Engineer: The target is an ABM domain-containing protein from the Terrabacteria group: MIVVRRTYVPNPGTGGSLLALVRQASEEMASAGFGKPRILRTAFGDHGTLITEQPWDSLADYDASRERVRATSAITQVFEQIYPLLAATHNTEVLIEVE

The starting nanobody, numbered sequentially like the target, is: EVQLVESGGGLVQAGGSLRLFCAASGFSVSFAGMAWLRQAPGKRREWVADINDDGFTFYADSVKDRFTISRDNAKNTVSLQMNSLKPEDTAIYFCARRSAYVPIAERDNDPYYDYWGQGTQVTVSS

Analyst: All structures here, and all verdicts on whether binding rises, falls or holds, are computed rather than measured.

Engineer: Should the binder replacement F56->Y count as a downgrade from the start?

Analyst: Yes, a predicted downgrade. In CDR2, F56 rests against the target's helical residues T76, F79 and Y83. Tyrosine adds only a hydroxyl, but the mutant cannot be placed reliably, so the cause is unclear. The start remains the parent, the best design so far.

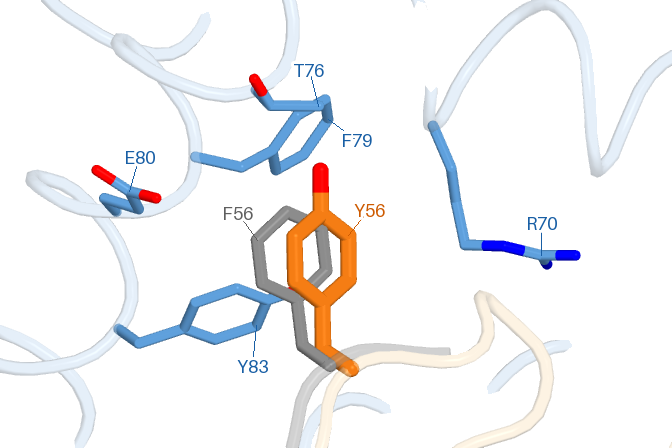
F56->Y near target T76, F79 and Y83, with the old side chain gray, the new one orange and target residues blue. Here and below, any dashes link polar atoms that lie close in one sampled model; some don't hold up in repeat predictions, and the text doesn't count them.

Engineer: Should G55->M with I104->M go into affinity maturation?

Analyst: No, the pair is predicted to undermine binding. The backbone of binder G55 hydrogen-bonds to target R70, while I104 in CDR3 pairs backbones with target A87 and lies against A87 and A88. The mutant has no dependable model, and either methionine could be responsible.

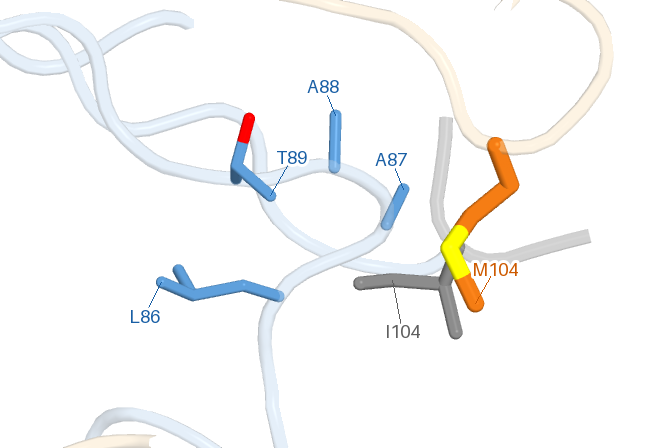
I104->M beside target L86, A87, A88 and T89.

Engineer: Does A100->K make the binder less effective?

Analyst: Yes, less effective in the prediction. Binder A100 only grazes target T89, H90 and N91. Where the much longer lysine would sit is uncertain, so contacts do not explain the loss.

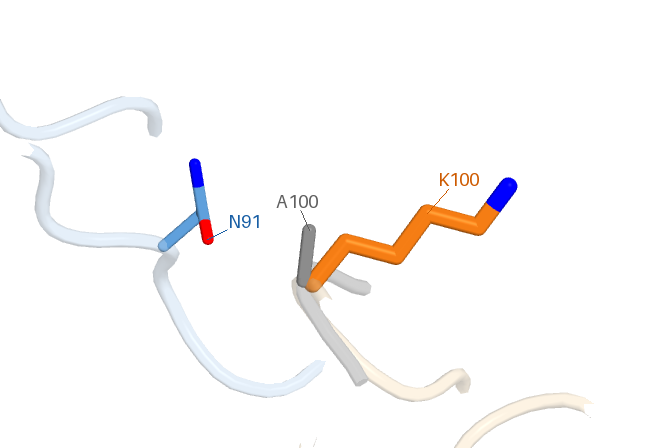
A100->K beside target N91.

Engineer: Tighter or looser binding after A100->K together with Y101->F?

Analyst: Tighter, as modelled, and this becomes the parent. K100 leans on target N91, F101 keeps the tyrosine's contacts with target T7, V9 and N91, and binder V102 gains packing against target T89. Since lysine alone loses, Y101->F makes the difference, at least alongside it. Perhaps this patch prefers a ring with no hydroxyl to strip of water.

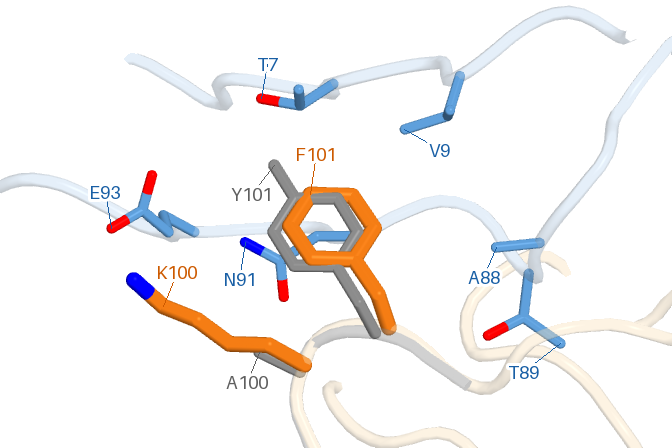
Y101->F and A100->K near target T7, V9, T89 and N91.

Engineer: Would ordering F58->M, R98->S, K100->Y and V102->L together give me a better binder?

Analyst: No, the prediction is a far worse one. In the parent, F58 meets target Y83, R98 and V102 meet target T89, and K100 meets target N91. All change at once, and without a trustworthy pose none can be singled out.

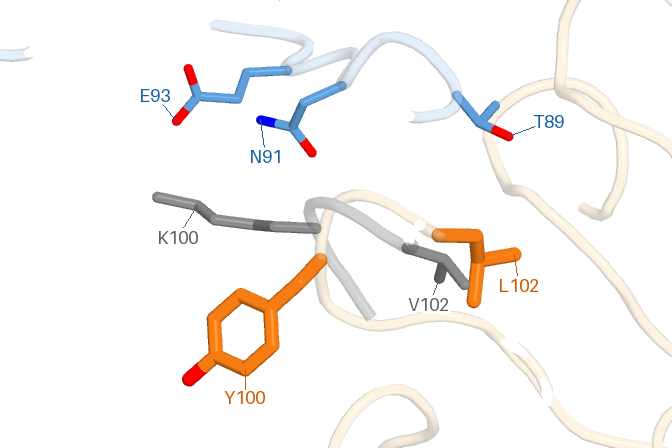
V102->L and K100->Y near target T89, N91 and E93.

Engineer: Rate D53->T with F56->T: helps, hurts or neutral?

Analyst: It hurts predicted binding badly. Binder D53 forms a salt bridge with target R6 and hydrogen bonds with target H90 and T92. The mutant's placement is unresolved, but threonine plausibly replaces neither that charge nor the broad surface of F56.

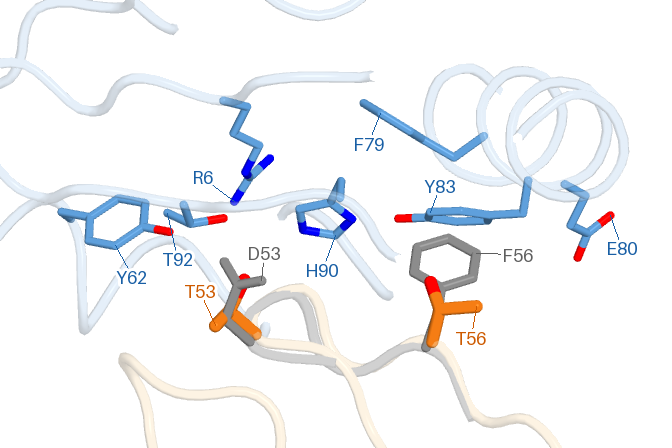
D53->T and F56->T laid onto the parent's pose, near target R6, F79, Y83 and H90.

Engineer: Is the mutant with S30->R, F31->W, D53->S and F58->M a downgrade?

Analyst: Yes, a large computed downgrade, with no reliable binding geometry. In the parent's CDR1, S30 hydrogen-bonds to target D63, and F31 sits against target L59, Y62 and D63. Larger residues might crowd that helix, but the binder also gives up the D53 charge and the F58 ring.

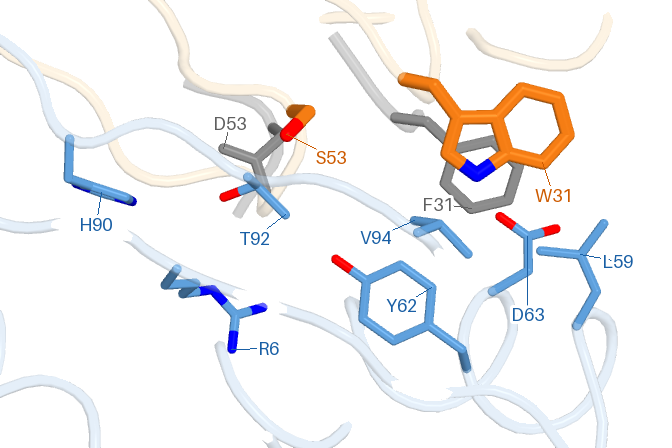
F31->W and D53->S near target R6, L59, Y62, D63 and H90.

Engineer: Should F56->Y, R98->E, K100->P and N109->D go forward as a set?

Analyst: No, they are expected to undermine binding severely. Binder R98 and K100 touch target T89 and N91 respectively, while N109 has no lasting partner. Proline may distort CDR3, and the loop becomes much more negative, but no convincing pose supports either explanation.

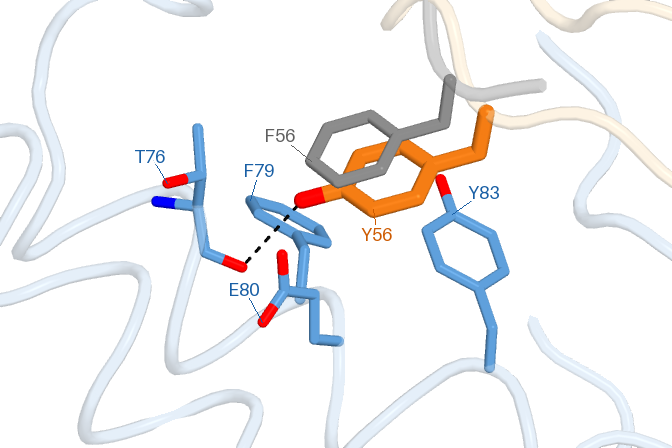
F56->Y beside target T76, F79, E80 and Y83.

Engineer: Does D54->F render the binder less effective?

Analyst: No, it is predicted to be more effective and becomes the parent. Binder D54 hydrogen-bonds to target Y83, whereas phenylalanine nestles among target R6, M29, V69 and F79. Binder N52 takes over the bond to Y83. This suggests a largely nonpolar pocket within reach of CDR2.

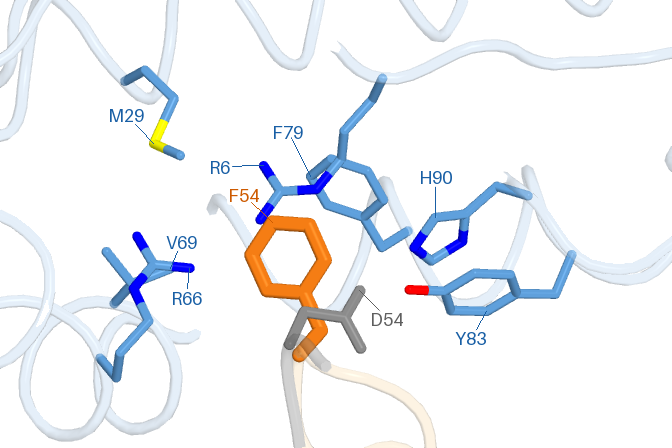
D54->F among target R6, M29, V69, F79 and Y83.

Engineer: Tighter or looser after F54->D with R98->Q?

Analyst: Tighter by prediction, so both carry forward. The restored D54 now makes salt bridges with target R6 and R66 besides bonding to Y83. Q98 gives up the arginine's steady contact with target T89. Only R98->Q separates this mutant from the earlier parent that D54->F beat, which points to glutamine as the gain, though its own contacts do not show why.

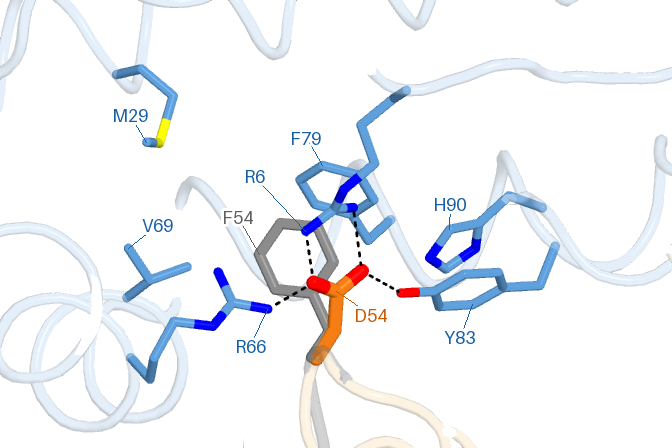
F54->D among target R6, R66, F79 and Y83.

Engineer: Would ordering D54->Y give me a better binder than I have now?

Analyst: No, a worse one is expected. Tyrosine hydrogen-bonds to target R6 and contacts R6, M29, V69, F79 and H90. However, the D54 salt bridges disappear, as does the bond from the binder's D53 backbone to target R66. In this parent, the added packing apparently does not repay those losses.

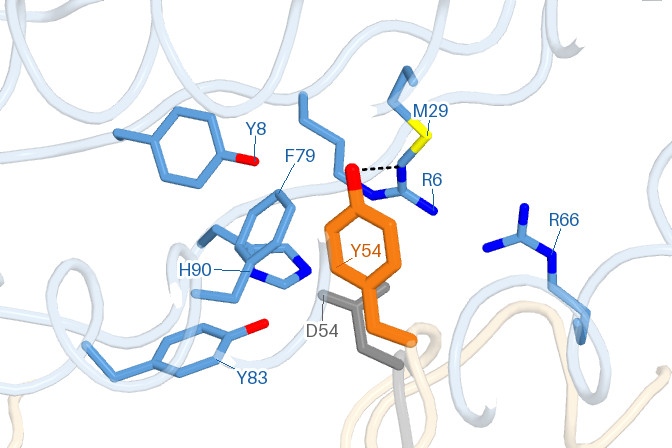
D54->Y among target R6, M29, R66, F79 and H90.

Engineer: How do you rate N52->L, D54->Y, F101->S and P103->I together?

Analyst: They hurt greatly in the calculation and leave no credible pose. Leucine cannot reproduce the N52 side chain's hydrogen bonding, the D54 charge goes, and serine lacks the ring that covers target T7, V9 and N91. Binder P103 only brushes target A87 and A88, but may stiffen the loop. Any of these could matter.

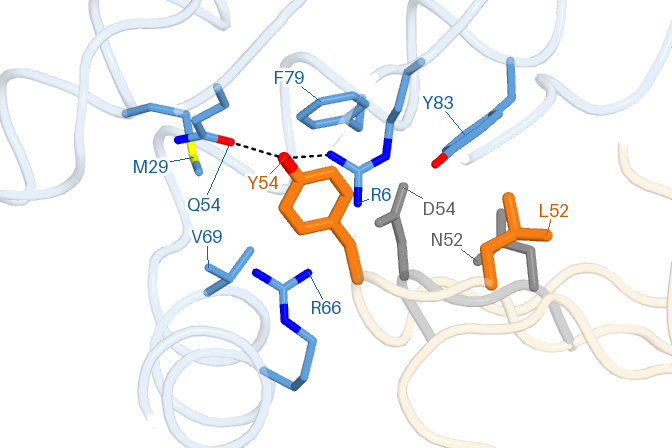
D54->Y and N52->L near target R6, R66, F79 and Y83.

Engineer: Should D54->L, F56->Y, S99->G and A105->G together be considered a downgrade?

Analyst: No, a predicted upgrade, and the new parent. L54 trades the salt bridges for packing against target R6, F79 and H90. Y56 retains target T76, F79 and Y83 but not E80. Binder positions 99 and 105 have no stable contact before or after. Binder F31 also loses target D63, and D53 its backbone bond to target R66, so contacts alone hardly explain the gain. No replacement earns individual credit, and F56->Y, which loses alone in the starting design, may depend on its surroundings.

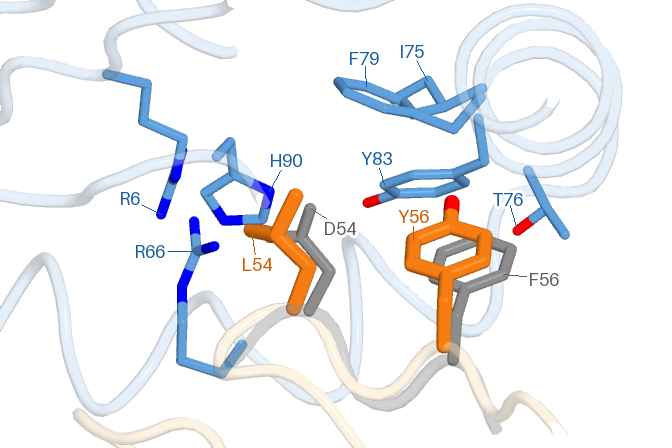
D54->L and F56->Y near target R6, T76, F79, Y83 and H90.

Engineer: Does F31->K with L54->D belong in the maturation round?

Analyst: No, modelled binding drops sharply, and the complex becomes uncertain. The parent's F31 lies against target L59 and Y62, a surface that probably suits a ring better than a charge. Aspartate at 54 serves in earlier parents, making lysine the likelier cause, though it is not isolated.

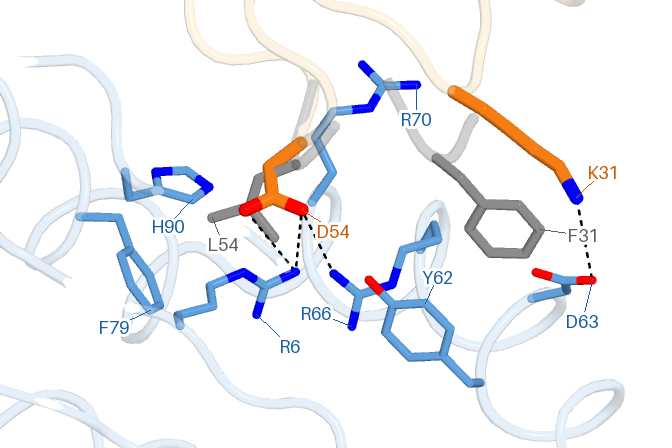
L54->D and F31->K near target R6, Y62, D63, R66 and F79.

Engineer: Do S30->P and R107->N leave the binder less effective?

Analyst: Yes, far less effective, as computed. Binder S30 and R107 lose only faint contacts with target D63 and T89 respectively, and F31 even regains target D63. That does not account for so large a fall, though altered loop shape might.

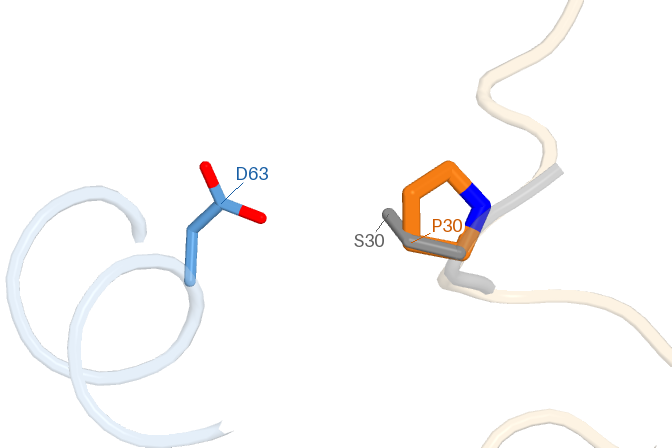
S30->P beside target D63.

Engineer: Tighter or looser with N52->L, Y56->L, F101->N and V102->Y?

Analyst: Much looser, the prediction says, with no settled pose. The binder gives up N52, which bonds to target Y83, and the rings at 56 and 101. It also adds bulk at V102, whose backbone pairs with target T89. Disturbing CDR2 and CDR3 together may leave neither anchored.

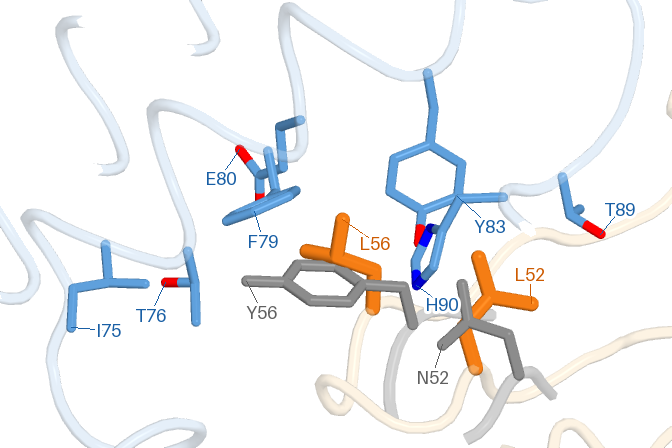
Y56->L and N52->L near target T76, F79, Y83 and H90.

Engineer: Would I get a better binder by ordering F31->G with F58->M?

Analyst: No, a much worse one is predicted. Glycine removes the ring facing target L59 and Y62, and flexible methionine replaces the ring on target Y83. Lost aromatic packing is a reasonable guess, although the mutant's position is undetermined.

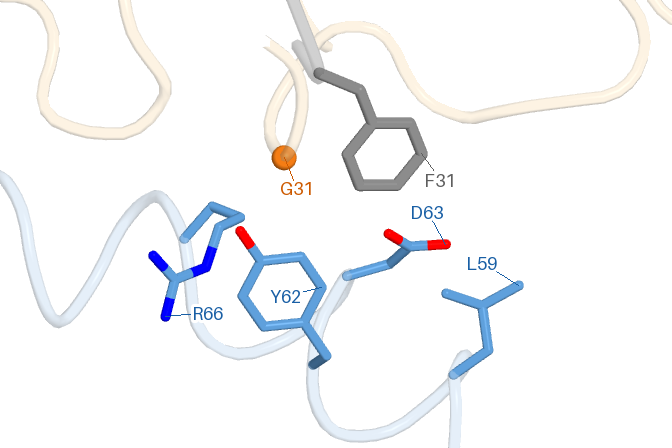
F31->G near target L59, Y62, D63 and R66.

Engineer: Does F58->V with V102->F help, hurt or do nothing?

Analyst: It hurts computed binding heavily. F102 preserves the valine's hydrogen bonds and packing with target T89, but V58 no longer reaches target Y83. Binder N52 also loses its bond to Y83, and Y56 slips off target T76 and F79. The losses cluster in CDR2, suggesting that F58 supports that loop's fit, though F102 may contribute.

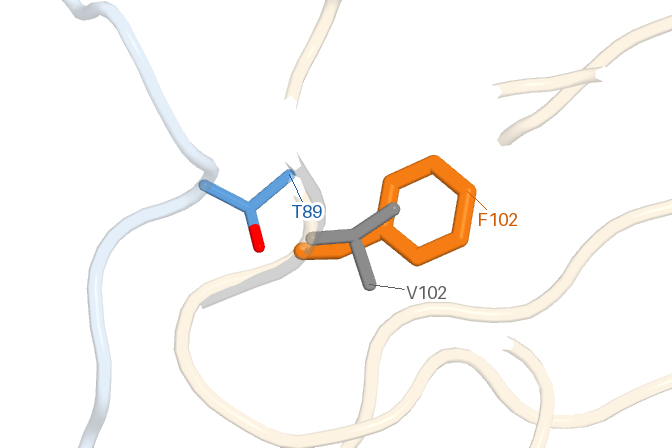
V102->F beside target T89.

Engineer: Is Y56->F with Q98->G a downgrade from the parent?

Analyst: Yes, a large predicted downgrade. F56 keeps target T76, F79 and Y83 and adds E80, while G98 loses just a glancing touch on target T89. The contacts offer little explanation. Glycine next to binder G99 might make CDR3 too flexible, but the two replacements cannot be separated.

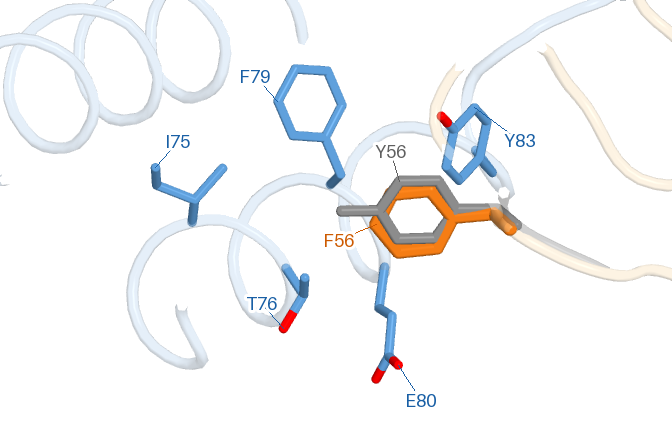
Y56->F beside target T76, F79, E80 and Y83.

Engineer: Which design comes out best overall?

Analyst: The one carrying D54->L, F56->Y, R98->Q, S99->G, A100->K, Y101->F and A105->G. It has a confidently modelled interface and is predicted to bind far better than the start. Its sequence is: EVQLVESGGGLVQAGGSLRLFCAASGFSVSFAGMAWLRQAPGKRREWVADINDLGYTFYADSVKDRFTISRDNAKNTVSLQMNSLKPEDTAIYFCARQGKFVPIGERDNDPYYDYWGQGTQVTVSS

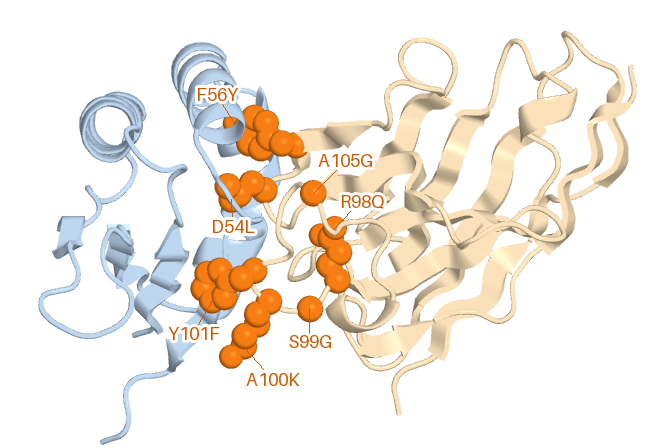
The whole final complex, with the target pale blue, the binder pale orange and side chains that differ from the start as orange spheres.

Engineer: What does this target want from a binder?

Analyst: The predictions favor aromatic rings against its helices: binder F31 on target L59 and Y62, Y56 on target T76, F79 and Y83, and F58 on Y83. They also favor keeping a polar anchor, with binder D53 engaging target R6, H90 and T92, and N52 bonding to target Y83. Binder position 54 can either pair an acid with the target's arginines or pack a nonpolar side chain near target F79. The best design uses leucine, but the preference appears to depend on the other replacements.

In CDR3, the favored arrangement puts F101 over target T7, V9 and N91 with K100 alongside, while the backbones of V102 and I104 pair with target T89 and A87. Glutamine is preferred to arginine at binder position 98.

The predictions argue against removing the rings at binder 31, 56, 58 or 101, losing the polar groups at 52 and 53, or adding proline at 30 or 100, although those warnings all come from combined replacements. Lightly contacting loop positions also deserve caution, since predicted binding can fall steeply while the contacts scarcely change.